# Antibody Fv against an Alphaproteobacteria antibiotic biosynthesis monooxygenase

The binder covers a helix, the loop after it and neighboring strands of the target, an antibiotic biosynthesis monooxygenase from Alphaproteobacteria. All structures and binding effects here are model predictions, not experimental findings.

Target sequence: MNGHIDVPQERLAEVEAALPLHIELTRAEPGCLSFQVTPCPDVPGRFLVAESFADQTSFEAHQARTKASAWFAATQGIARDYQIRTEDN

Starting Fv: VH: EVQLVESGGGLVQPGRSLRLSCTTSGFILEGHTISWFRQAPGKGLEWVGFIISADGVTTAEYAAFVKGRFTISRDDSRSIAYLQMTSLKPEDTAVYYCSRNDTTVYIPAYWGQGTLVTVSS VL: DILMTQTPLSLSVTPGQPASISCKSSQSLLDDNGVTNLYWYLQKPGQSPQLLIYELSNRFSGVPERFSGSGSGTDFTLKIRRVEAEDVGVYYCMQKFQRRSTFGQGTKVEIK

Numbering is sequential along each chain. Each variant is built on the baseline, the best design so far, and compared with it.

## 1. Heavy I52->V

Heavy I52, in CDR-H2, packs against target helix residues E24 and L25. In silico, I52->V should lower affinity sharply. Valine keeps only the L25 contact, suggesting that isoleucine's extra carbon is needed to fill this space. I52 stays.

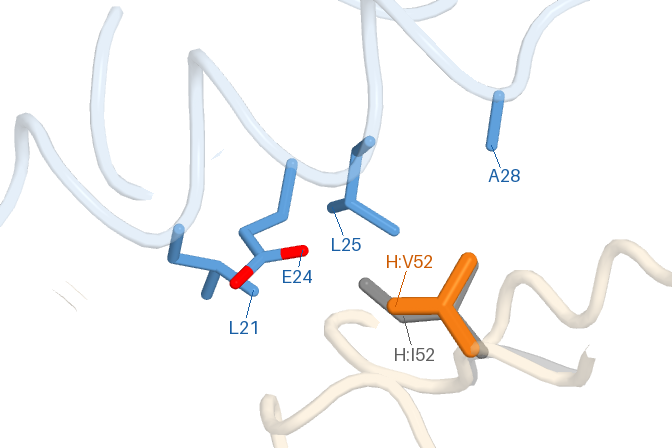
Heavy I52->V near target L21, E24, L25 and A28, with the old side chain gray, the new one orange and target residues blue. These views use one predicted model apiece and draw its polar contacts as dashes; the text follows the consensus of the predictions, so the two can differ.

## 2. Light N33->G

Light N33, in CDR-L1, hydrogen-bonds to target S34 and the backbone of A50, and also rests against A50. The predicted effect of N33->G on binding is favorable. Those contacts give way to a hydrogen bond from the glycine backbone to target Q36. Glycine's flexibility may let the loop settle better against the strands. G33 joins the baseline.

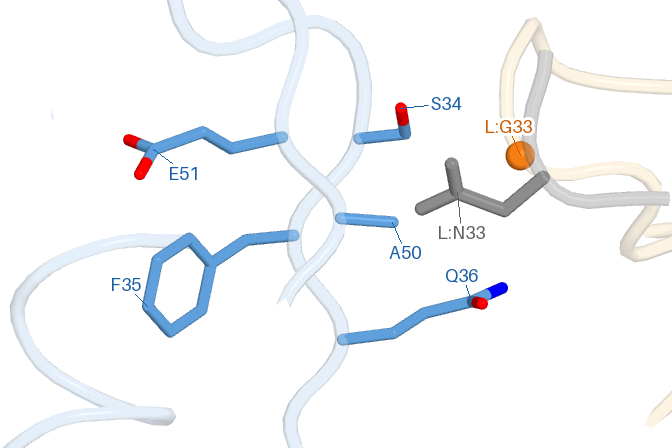
Light N33->G near target S34, Q36 and A50.

## 3. Light Q98->R

Light Q98, in CDR-L3, lies against target L33. Q98->R probably makes no real difference to predicted affinity. Arginine keeps the contact and adds a hydrogen bond to the L33 backbone, which may only replace a bond to water. Q98 stays.

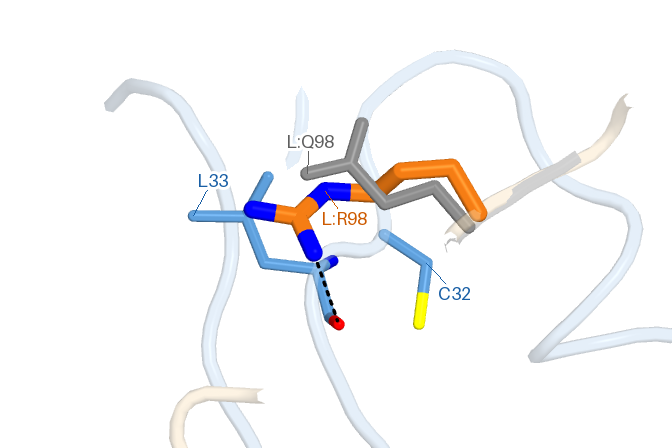
Light Q98->R near target C32 and L33.

## 4. Heavy Y106->N

Heavy Y106, in CDR-H3, covers target P20, I23 and E24. With Y106->N, the Fv is predicted to bind far more loosely. The model cannot place this variant reliably, so its contacts are unknown. A small polar side chain is presumably a poor substitute for a ring on this largely nonpolar patch. Y106 stays.

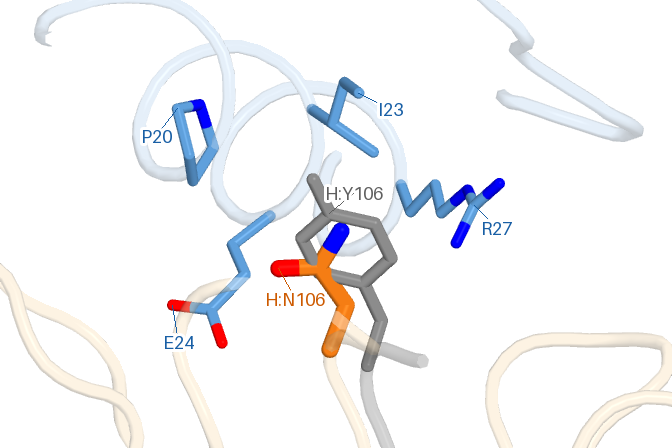
Heavy Y106->N near target P20, I23, E24 and R27.

## 5. Light D32->E

Light D32, in CDR-L1, touches and hydrogen-bonds to target S52. In the model, D32->E neither helps nor hurts binding. Glutamate loses the hydrogen bond but lies against both target L33 and S52, apparently an even trade. D32 stays.

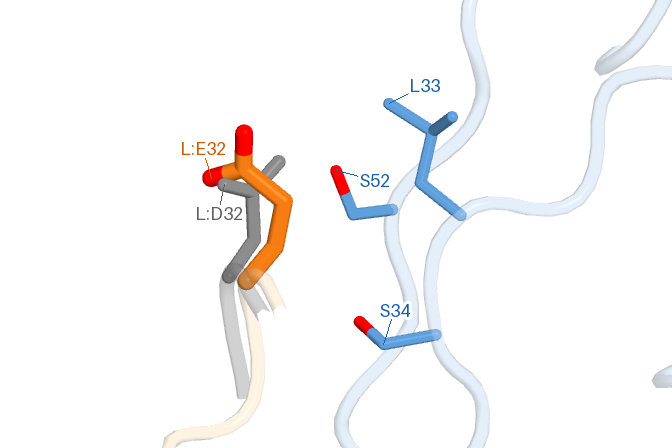
Light D32->E near target L33, S34 and S52.

## 6. Light V35->I

Light V35, in CDR-L1, only grazes target Q36. In silico, V35->I should leave affinity about the same. Isoleucine makes fuller contact with Q36, but covering a polar side chain with hydrocarbon likely earns little. V35 stays.

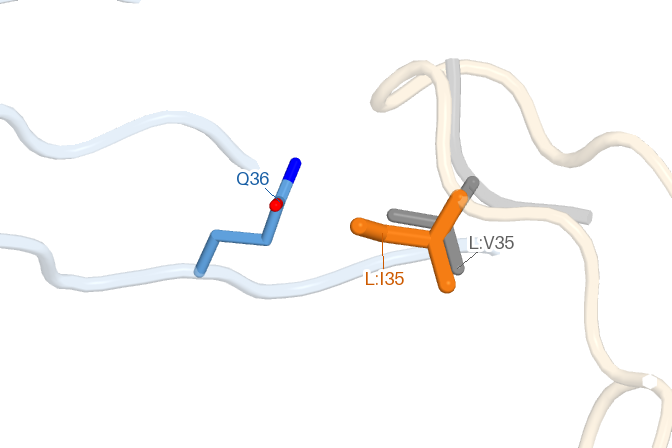
Light V35->I near target Q36.

## 7. Heavy T33->S

Heavy T33, in CDR-H1, hydrogen-bonds to target E24. The computed effect of T33->S on binding is unfavorable. Serine retains a hydroxyl, yet loses the bond and hardly meets E24. The missing methyl may matter more than the bond, by leaving space unfilled. T33 stays.

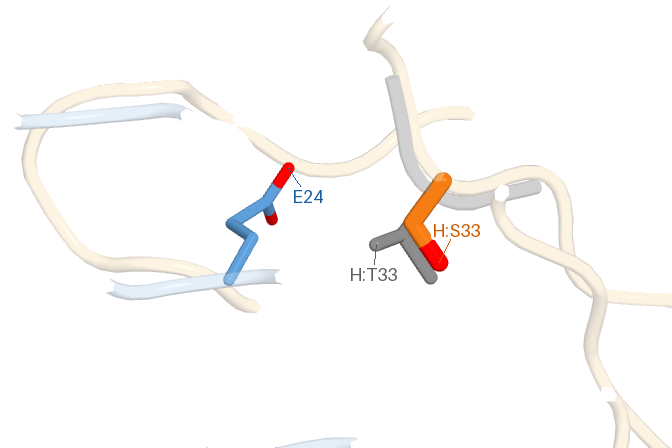
Heavy T33->S near target E24.

## 8. Heavy D55->E

Heavy D55, in CDR-H2, contacts target S69 and hydrogen-bonds to the backbone of A70. The prediction for D55->E is a gain in affinity. Glutamate keeps both interactions and also reaches target L21, so its extra methylene seems to add packing without sacrificing the polar anchor. E55 joins the baseline.

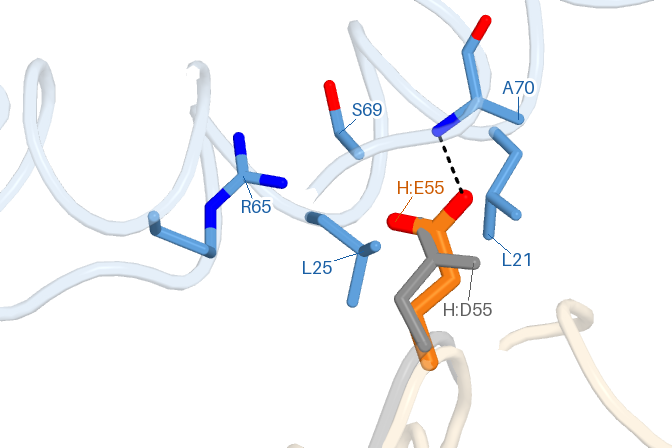
Heavy D55->E near target L21, R65, S69 and A70.

## 9. Heavy T59->Y

Heavy T59, in CDR-H2, touches just target A28. With T59->Y, the Fv is expected to bind more tightly. Tyrosine spreads across target L25, A28, E29, P30 and R65, probably burying surface at the helix end that threonine cannot reach. Y59 joins the baseline.

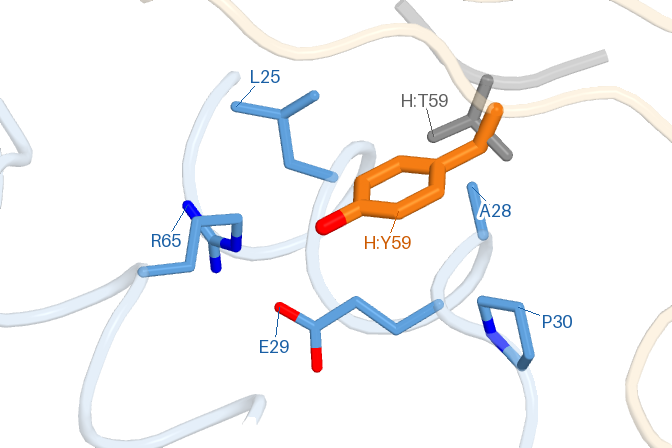
Heavy T59->Y near target L25, A28, E29, P30 and R65.

## 10. Heavy Y59->F

Heavy Y59 now spans target L25, A28, E29, P30 and R65. Removing its hydroxyl with Y59->F leaves modelled binding essentially unchanged. Phenylalanine covers the same residues, which points to the ring as the useful part. Y59 stays.

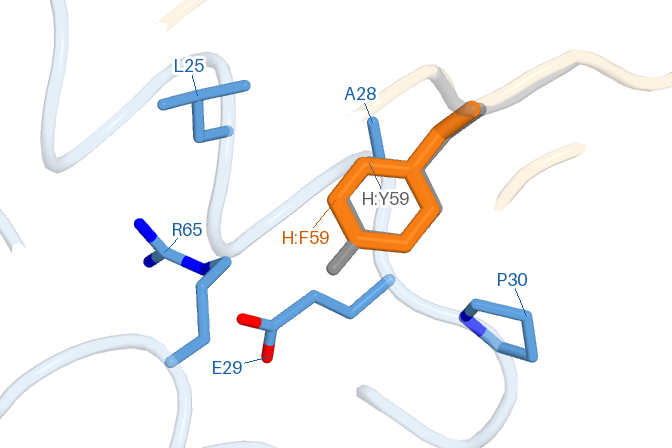
Heavy Y59->F near target L25, A28, E29, P30 and R65.

## 11. Heavy E55->N

Heavy E55 contacts target L21 and S69 and bonds to the A70 backbone. In the current baseline it also forms a salt bridge with target R65. In silico, E55->N should greatly reduce affinity. Asparagine retains only a glancing contact with L21. Aspartate is similar in length and holds S69 and A70 in the starting design, so charge likely matters alongside reach. E55 stays.

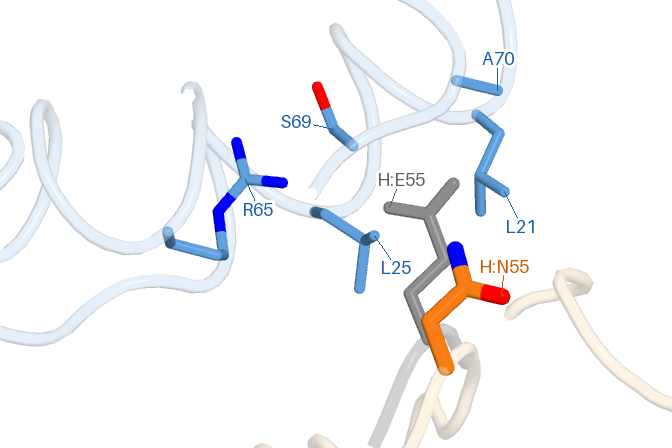
Heavy E55->N near target L21, R65, S69 and A70.

## 12. Heavy N101->I

Heavy N101, in CDR-H3, sits against target E24 and hydrogen-bonds to it. The predicted effect of N101->I on binding is unfavorable. Isoleucine scarcely contacts E24 and has no side-chain donor, probably depriving the carboxylate of a useful partner. N101 stays.

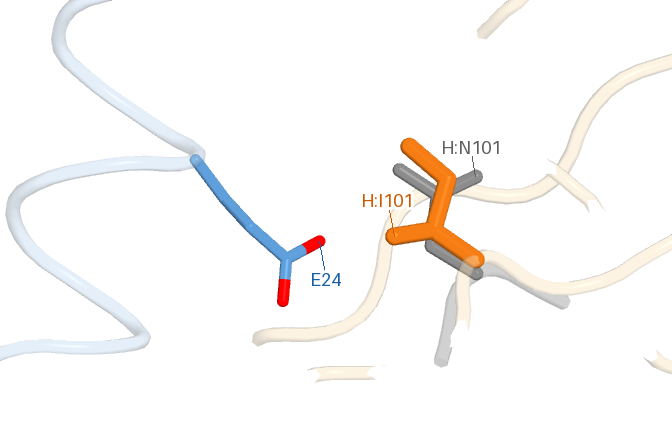
Heavy N101->I near target E24.

## 13. Heavy Y106->F

Heavy Y106 still lies over target P20, I23 and E24. Y106->F probably brings no real change in computed affinity. Phenylalanine preserves these contacts. Together with the asparagine variant, this suggests that the patch needs the ring but not the hydroxyl. Y106 stays.

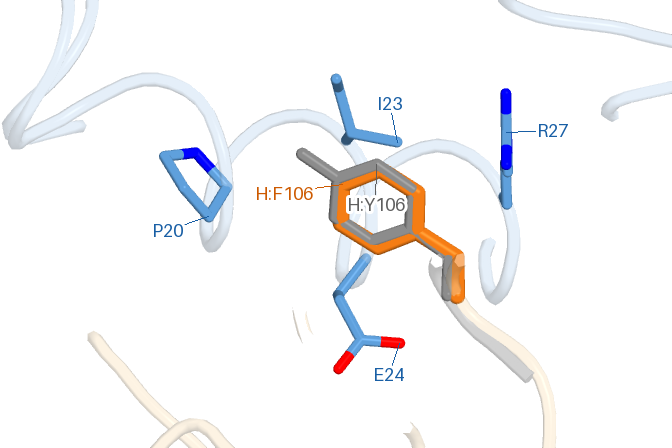
Heavy Y106->F near target P20, I23, E24 and R27.

## 14. Heavy G31->E

Heavy G31, in CDR-H1, just brushes target L21. With G31->E, the Fv is predicted to bind much like the baseline. Glutamate only skims target L21 and E24, while heavy E55 picks up a contact with target L25. The position seems too peripheral for the added side chain to count. G31 stays.

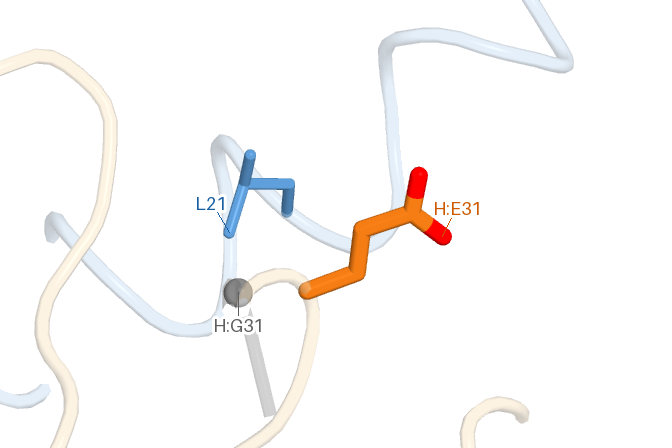
Heavy G31->E near target L21.

## 15. Heavy T33->R

Heavy T33 still donates its hydrogen bond to target E24. In the model, T33->R neither strengthens nor weakens binding. Arginine forms a salt bridge with E24 and bonds to its backbone. The cost of desolvating and ordering a long, charged side chain may cancel the benefit. T33 stays.

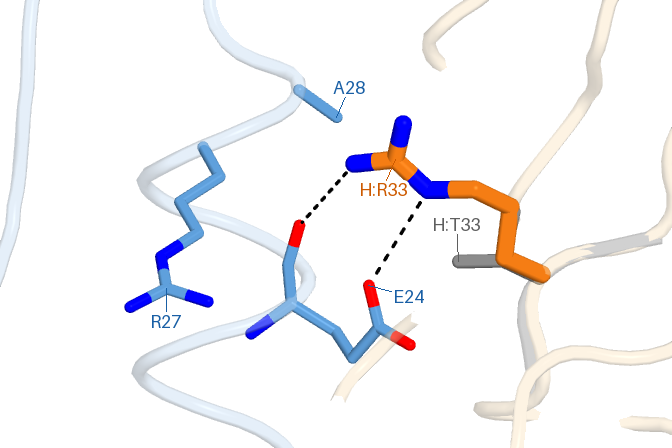
Heavy T33->R near target E24, R27 and A28.

## 16. Heavy T33->N

Here an amide replaces the heavy T33 hydroxyl that bonds to target E24. In silico, T33->N should not appreciably alter affinity. Like serine, asparagine loses the bond and makes only faint contact with E24, so the contacts do not explain their different outcomes. Its greater bulk may compensate. T33 stays.

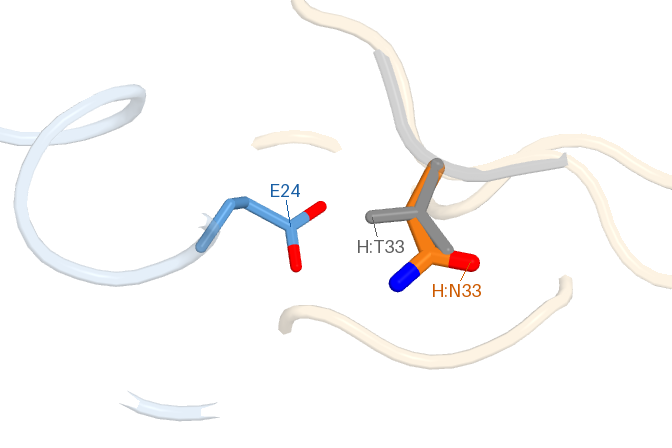
Heavy T33->N near target E24.

## Final design

The best design carries light N33->G + heavy D55->E + heavy T59->Y. It is predicted to bind far better than the starting Fv, with a confidently modelled interface.

Final Fv: VH: EVQLVESGGGLVQPGRSLRLSCTTSGFILEGHTISWFRQAPGKGLEWVGFIISAEGVTYAEYAAFVKGRFTISRDDSRSIAYLQMTSLKPEDTAVYYCSRNDTTVYIPAYWGQGTLVTVSS VL: DILMTQTPLSLSVTPGQPASISCKSSQSLLDDGGVTNLYWYLQKPGQSPQLLIYELSNRFSGVPERFSGSGSGTDFTLKIRRVEAEDVGVYYCMQKFQRRSTFGQGTKVEIK

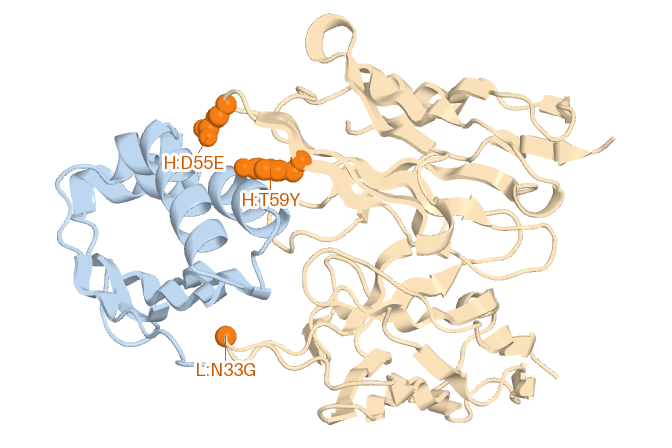
The final complex, with the target pale blue, the binder pale orange and the side chains that differ from the start as orange spheres.

## What the target wants from a binder

The predictions favor close heavy-chain packing along the target helix: an aromatic ring at heavy 106 over P20, I23 and E24, isoleucine at heavy 52 against E24 and L25, and another ring at heavy 59 around A28 and P30. Tyrosine and phenylalanine serve about equally at both aromatic positions.

Among polar contacts, they favor glutamate at heavy 55, reaching target L21, R65 and the A70 backbone, and asparagine at heavy 101 as a donor to target E24. Heavy 33 accepts threonine, asparagine or arginine. On the light chain, glycine is preferred to asparagine at 33, while the extra contacts tried at 32, 35 and 98 bring no predicted gain.

The mutations to avoid are all on the heavy chain, led by valine at 52 and asparagine at 55 or 106, which carry large predicted losses. Serine at 33 and isoleucine at 101 are also disfavored.